User: The target is a MIP18 family-like domain-containing protein from Planctomycetota.

Target sequence: MSDETTPQADPTTTPEATQGPDQEDILTALKAVKDPEIGVNIVDLGLIYAVQTREGEVDVEMTLTTPACPAGPQILGEATQVIESLQGVSKANVKLVMSPPWSPDRMSEDARDELGMF

Starting antibody Fv, with heavy (HC) and light (LC) chains each numbered sequentially: VH: QVQLPESGPRLVKPSETLSLTCSVSGESISSGDYSWTWIRQHPGKGLEWIGNILRLGITRYSPSLKTRLTISIDTSKNQFYLRLNSATAADTAVYYCARDSWKLDDDGYAHLVIAVWGQGTTVTVSS VL: DIVMTQSPLSLPVTPGEPASISCRSSQSLVDTSGYSQLDWYLQKPGQSPQLLIYLVSNRYSGVPDRFSGSGSGTYFTLKISRVEAEDVGVYYCMQDLQIPYTFGQGTKVEIK

Expert: All structures and binding effects here are model predictions, plausible but unmeasured.

User: What does HC Ala110→Arg do?

Expert: Ala110, in CDR-H3, rests against Leu76 on a target helix. With arginine, predicted binding is far weaker. The model finds no reliable placement for the antibody, probably because a long, charged side chain fits poorly in this close, nonpolar spot.

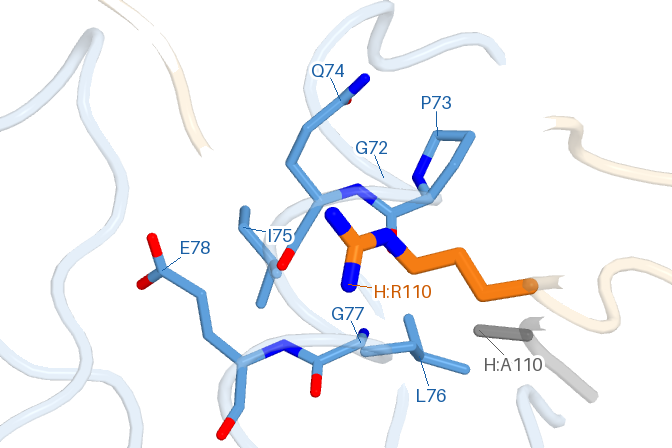
HC Ala110→Arg overlaid on the earlier pose near target Pro73, Leu76 and Gly77, with the old side chain gray, the new one orange and the target blue. Here and below, any dashes link polar atoms that lie close in one sampled model; a bond that most other predictions lack is treated as absent in the text.

User: And HC Gly108→Arg?

Expert: Gly108, also in CDR-H3, forms a backbone-to-backbone hydrogen bond with Leu96 on a target strand. The swap makes predicted binding much weaker. The binding mode becomes uncertain, so no new contacts can be trusted. Glycine may let the loop bend in a way that other residues resist.

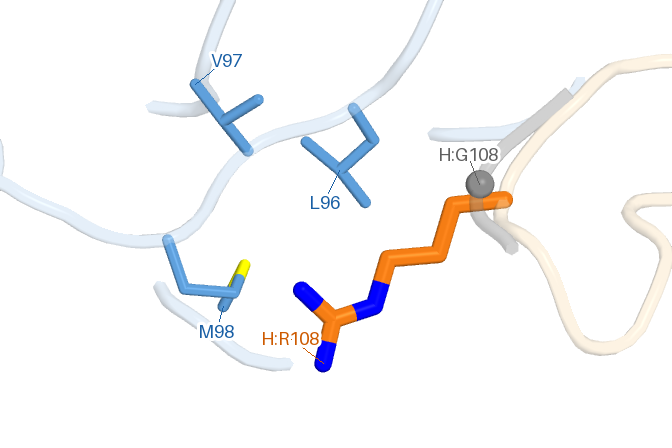
HC Gly108→Arg near target Leu96, Val97 and Met98.

User: What about HC Gly108→Tyr?

Expert: This replaces the same glycine, bonded to target Leu96. Predicted binding is weaker. The backbone bond survives and the ring leans on Leu96. HC Trp102 trades target Gln74 for Thr80, and LC Thr32 gains a hydrogen bond to target Arg54. Both swaps here suggest that a bulky side chain disturbs how the loop sits.

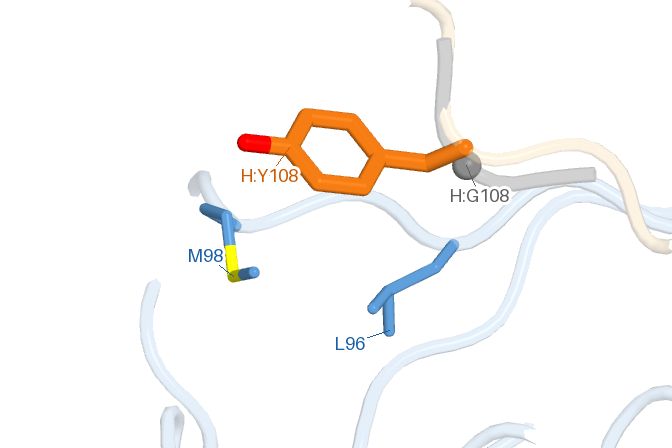
HC Gly108→Tyr beside target Leu96 and Met98.

User: How does HC Tyr109→Ile fare?

Expert: Tyr109 lies along the target strand, across Asn93, Val94 and Lys95. Isoleucine gives far weaker predicted binding. Of those residues it reaches only Lys95, and HC Trp102 loses target Gln74, although LC Ile99 picks up target Ser90. A short, branched side chain probably cannot cover the strand as the broad ring does.

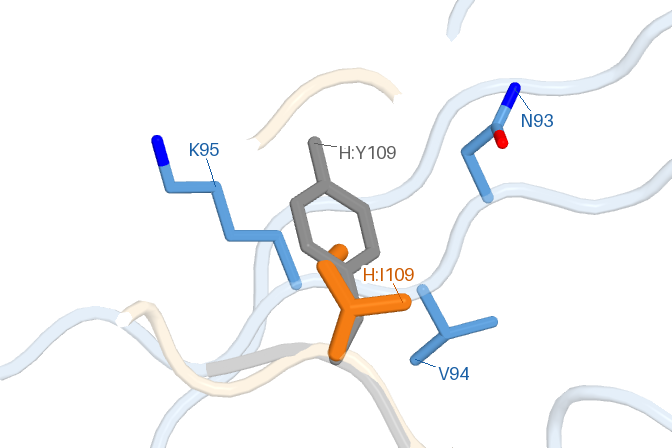
HC Tyr109→Ile beside target Asn93, Val94 and Lys95.

User: What happens with HC Arg60→Lys?

Expert: Arg60, in CDR-H2, forms a salt bridge with target Glu84. Predicted binding is stronger, and the swap joins the working design. Lysine keeps the bridge while settling against target Gln81 and Glu84. Its slimmer tip may let it lie closer to the helix while supplying the same charge.

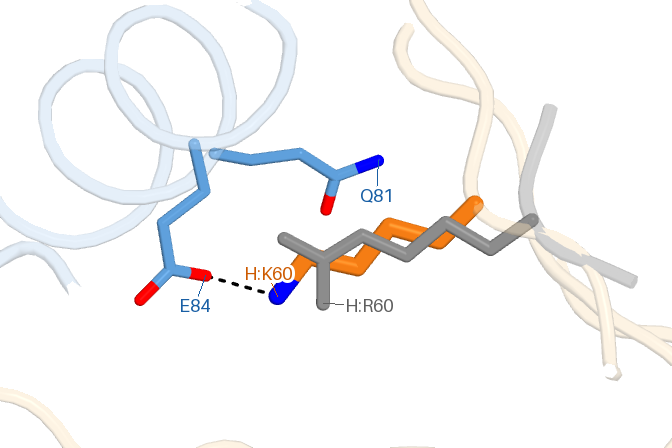
HC Arg60→Lys beside target Gln81 and Glu84.

User: And HC Leu56→Met?

Expert: Leu56, in CDR-H2, touches Ala32 on a target helix. Methionine strengthens predicted binding and is carried forward. Its partner is still Ala32, so the contacts alone don't explain the gain. A flexible, unbranched side chain may fit this nonpolar patch more comfortably.

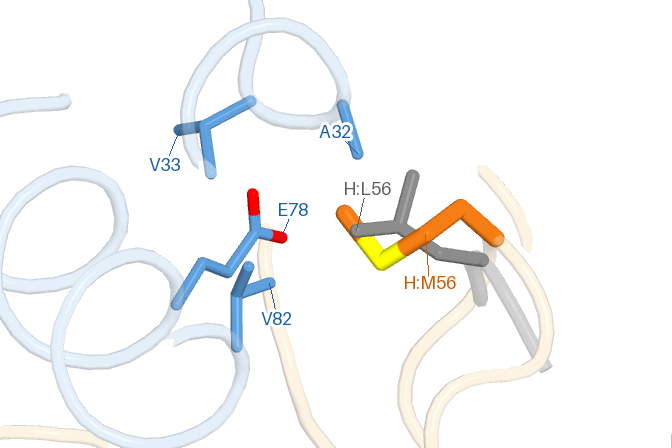
HC Leu56→Met near target Ala32, Val33, Glu78 and Val82.

User: What does HC Ala110→Pro do?

Expert: This is the alanine against target Leu76. Predicted binding is about the same, so the working design keeps alanine. Proline touches target Leu76 and Gly77, and HC Leu104 also meets Leu76. Set beside the arginine result, this suggests that the site accepts compact, nonpolar residues.

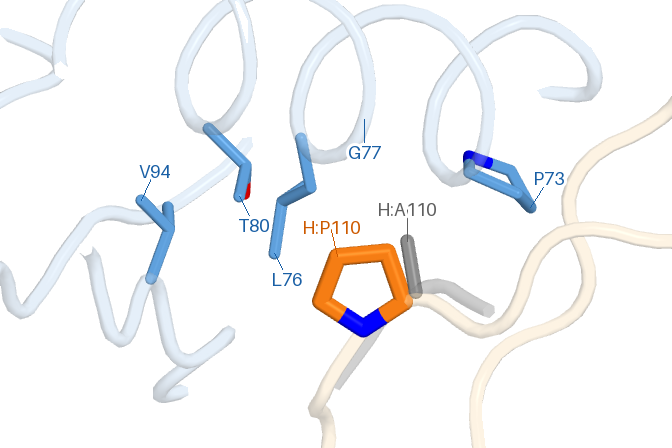
HC Ala110→Pro near target Pro73, Leu76 and Gly77.

User: How about HC Arg55→Tyr?

Expert: Arg55, in CDR-H2, makes a salt bridge with target Glu78. Predicted binding weakens with the swap. Tyrosine only grazes Glu78, and neighboring HC Met56 loses target Ala32. The cost may come from the missing charge, from a rigid ring unsettling the loop, or both.

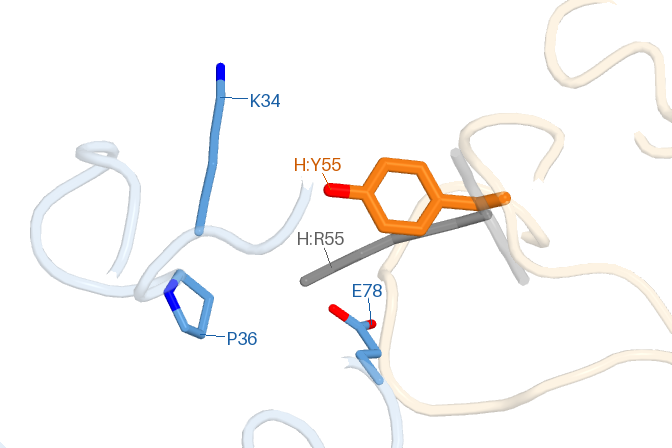
HC Arg55→Tyr near target Lys34, Pro36 and Glu78.

User: And LC Gln37→Leu?

Expert: Gln37, in CDR-L1, has no consistent contact with the target. Predicted binding is essentially unchanged, and glutamine stays. Leucine doesn't engage the target either, which probably explains why the polarity here matters little.

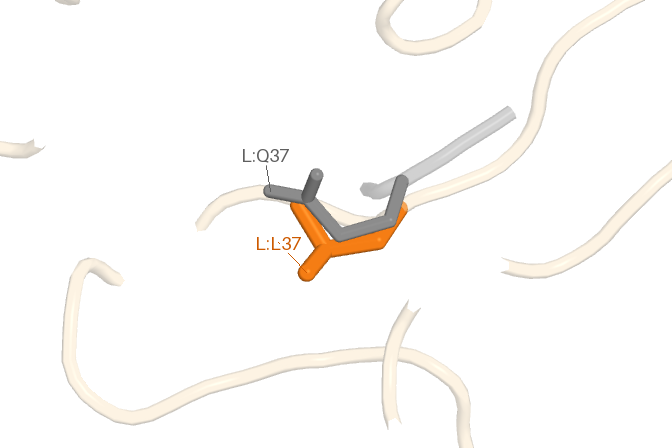
LC Gln37→Leu, with no target residue close enough to be drawn.

User: What about HC Asp33→Phe + HC Trp102→Phe?

Expert: Asp33, in CDR-H1, just brushes target Gln74, while Trp102, in CDR-H3, covers Pro73, Gln74 and Gly77 on the target helix. Together the swaps give stronger predicted binding, and both enter the working design. Phe33 reaches a new patch, target Pro70 and Ala71, and Phe102 keeps the tryptophan's partners. The added nonpolar contact is a plausible reason, but neither swap is tested alone, so neither can take the credit.

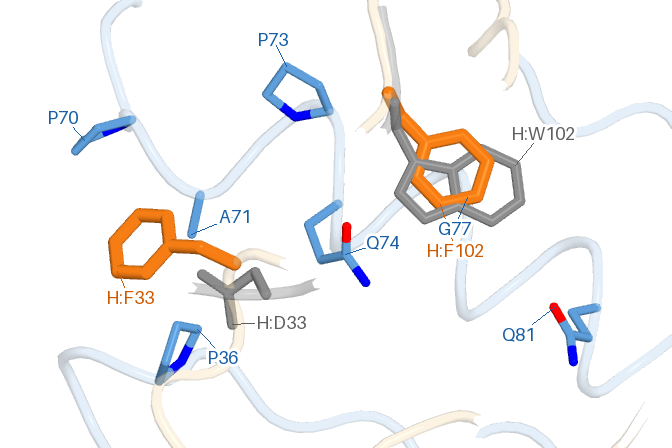
HC Asp33→Phe + HC Trp102→Phe near target Pro70, Ala71, Pro73, Gln74 and Gly77.

User: How does HC Tyr34→Phe + HC Ser35→Asp fare?

Expert: In CDR-H1, Tyr34 has a backbone hydrogen bond to target Gln74, which Ser35 only skims. The pair weakens predicted binding. Phe34 loses that bond, though HC Phe33 and Asp35 now bond to Gln74. Asp35 also sits against the like-charged target Glu78. HC Arg55 gains contact with target Lys34 and Glu78, while HC Ile58 loses its backbone bond to target Gln81. Charge repulsion is a likely contributor, but the two swaps cannot be separated.

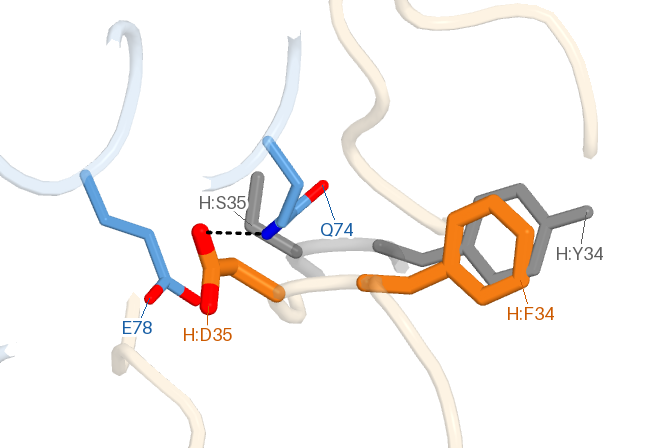
HC Tyr34→Phe + HC Ser35→Asp beside target Gln74 and Glu78.

User: And HC Phe102→Leu?

Expert: Phe102 spans target Pro73, Gln74 and Gly77. With leucine, predicted binding is much weaker. Only the Pro73 contact remains, and the antibody shifts. HC Phe33 leaves target Ala71 for Gln74, Gly77 and Glu78, HC Tyr34 loses its bond to Gln74, and HC Met56 comes off target Ala32. Glycine leaves a flat opening on the helix, which the ring of tryptophan or phenylalanine probably fills better than leucine can.

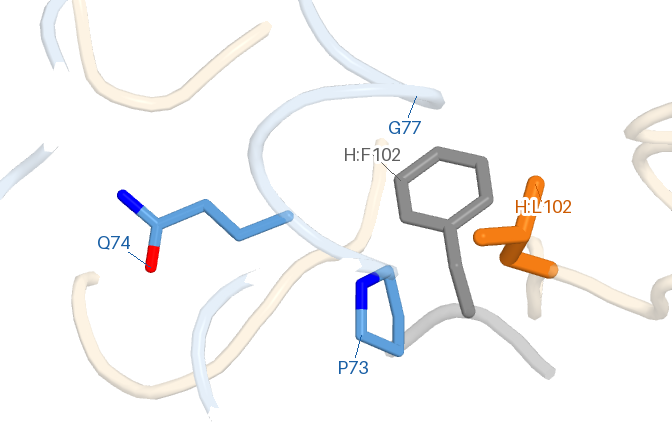
HC Phe102→Leu beside target Pro73, Gln74 and Gly77.

User: What happens with HC Arg55→His + HC Leu104→Phe?

Expert: In the current working design, Arg55 makes only glancing contact with target Lys34, Pro36 and Glu78. Leu104, in CDR-H3, rests on target Pro73. Predicted binding comes out weaker. His55 hardly meets Glu78, while Phe104 spreads over target Gly72, Pro73, Leu76 and Leu96, and HC Ala110 gains Pro73. The wider contact doesn't explain the decline, and either swap could be responsible.

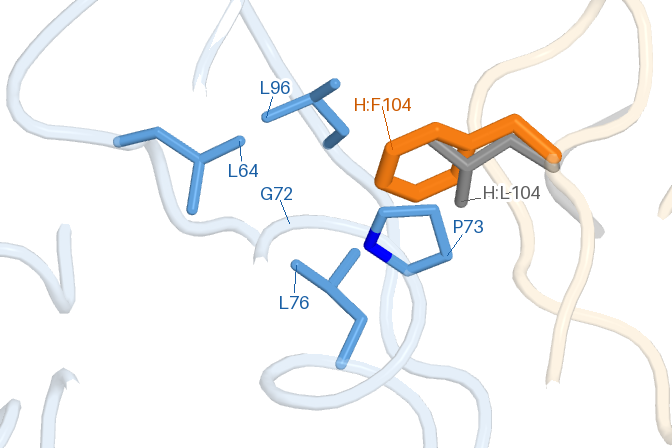
HC Leu104→Phe near target Leu64, Gly72, Pro73, Leu76 and Leu96.

User: What about HC Phe33→Gln + HC Leu104→Trp?

Expert: Phe33 covers target Pro70 and Ala71, and Leu104 sits on target Pro73. This combination has weaker predicted binding. Gln33 gives up the nonpolar patch and only brushes target Gln74. Trp104 reaches target Leu64, Gly72, Pro73, Leu76 and Leu96, and HC Ala110 again gains Pro73. Losing the patch may outweigh these gains, or the large ring may itself be costly, since both pairs with an aromatic residue at HC 104 fall short.

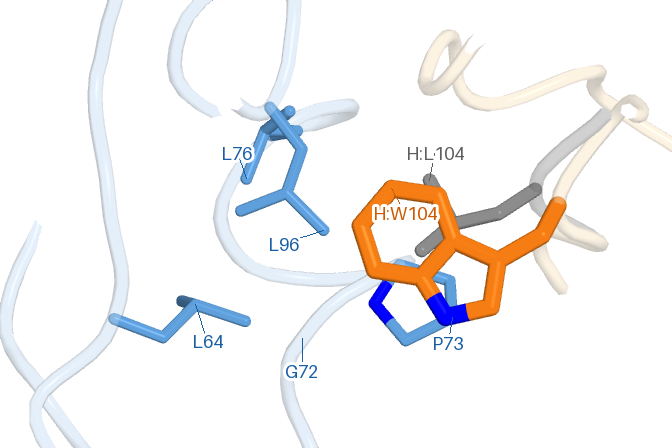
HC Leu104→Trp near target Leu64, Gly72, Pro73, Leu76 and Leu96.

User: And HC Arg55→Leu?

Expert: Arg55 is still at the fringe of target Lys34, Pro36 and Glu78. Predicted binding hardly changes, so arginine stays. Leucine has no lasting target contact, while HC Met56 gains target Val33. The charge seems dispensable in this design. Tyrosine's earlier cost may reflect its shape, or the salt bridge that arginine was making then.

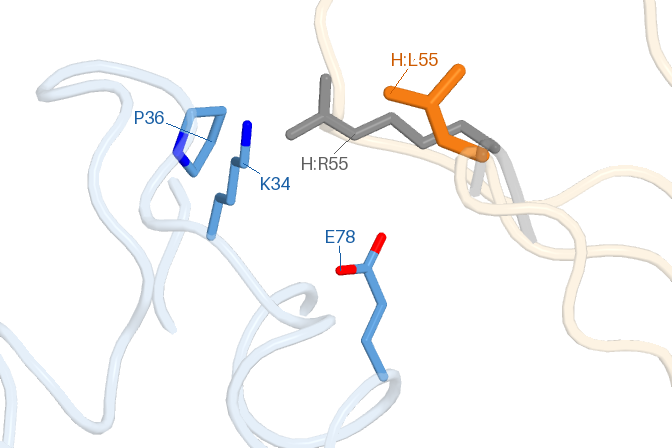
HC Arg55→Leu near target Lys34, Pro36 and Glu78.

User: What does HC Leu104→Val do?

Expert: This shortens the side chain resting on target Pro73. Predicted binding is weaker. Valine touches both Pro73 and target Leu76, so lost partners are not the explanation. Leucine's length and shape may suit the spot better, or valine's branching near the backbone may strain the loop.

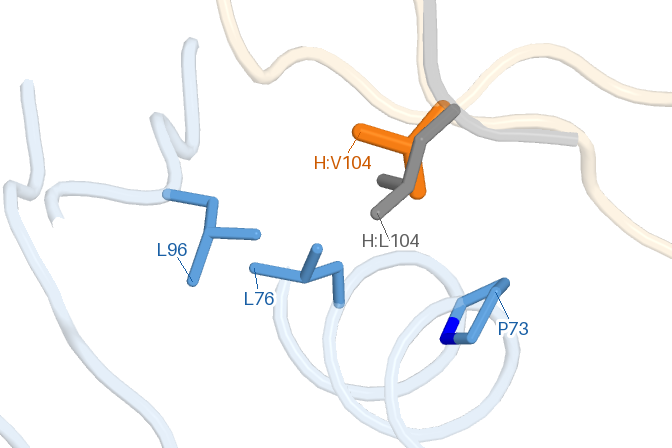
HC Leu104→Val near target Pro73, Leu76 and Leu96.

User: Which design is best overall?

Expert: It is the working design from round 10, carrying HC Asp33→Phe + HC Leu56→Met + HC Arg60→Lys + HC Trp102→Phe. Its predicted binding is far stronger than the starting antibody's, and its interface is modelled with confidence.

Final sequence: VH: QVQLPESGPRLVKPSETLSLTCSVSGESISSGFYSWTWIRQHPGKGLEWIGNILRMGITKYSPSLKTRLTISIDTSKNQFYLRLNSATAADTAVYYCARDSFKLDDDGYAHLVIAVWGQGTTVTVSS VL: DIVMTQSPLSLPVTPGEPASISCRSSQSLVDTSGYSQLDWYLQKPGQSPQLLIYLVSNRYSGVPDRFSGSGSGTYFTLKISRVEAEDVGVYYCMQDLQIPYTFGQGTKVEIK

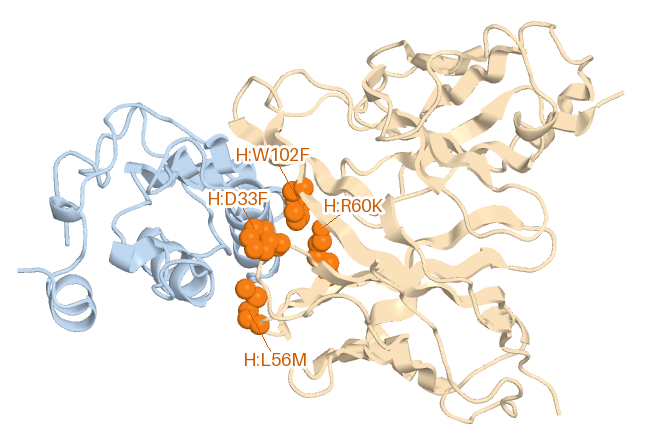
The whole final complex, with the target pale blue, the antibody pale orange and the side chains that differ from the start as orange spheres.

User: What does this target want from a binder?

Expert: The predictions favor an interface led by the heavy chain, with CDR-H3 bridging a target helix and strand. They favor an aromatic ring at HC 102 over target Pro73, Gln74 and Gly77, and tyrosine at HC 109 along target Asn93 to Lys95. Glycine does best at HC 108, paired with the backbone of target Leu96. HC 110 suits a compact, nonpolar residue against target Leu76, and HC 104 suits leucine on target Pro73.

Around that core, they favor methionine at HC 56 on target Ala32 and lysine at HC 60. That lysine ends up against target Gln81, though without its earlier salt bridge. Phenylalanine at HC 33 covers target Pro70 and Ala71, but its benefit is seen only in combination. HC Tyr34 holds target Gln74, HC Asn52, Leu54 and Ile58 gather around target Gln81, and LC Thr32 bonds to target Asn93.

The predictions argue against bulky residues at HC 108, arginine at HC 110, aliphatic replacements for the rings at HC 102 and 109, tyrosine at HC 55 and valine at HC 104. With less certainty, they also discourage an acidic residue beside target Glu78 and large rings at HC 104, where touching more of the target does not bring stronger predicted binding.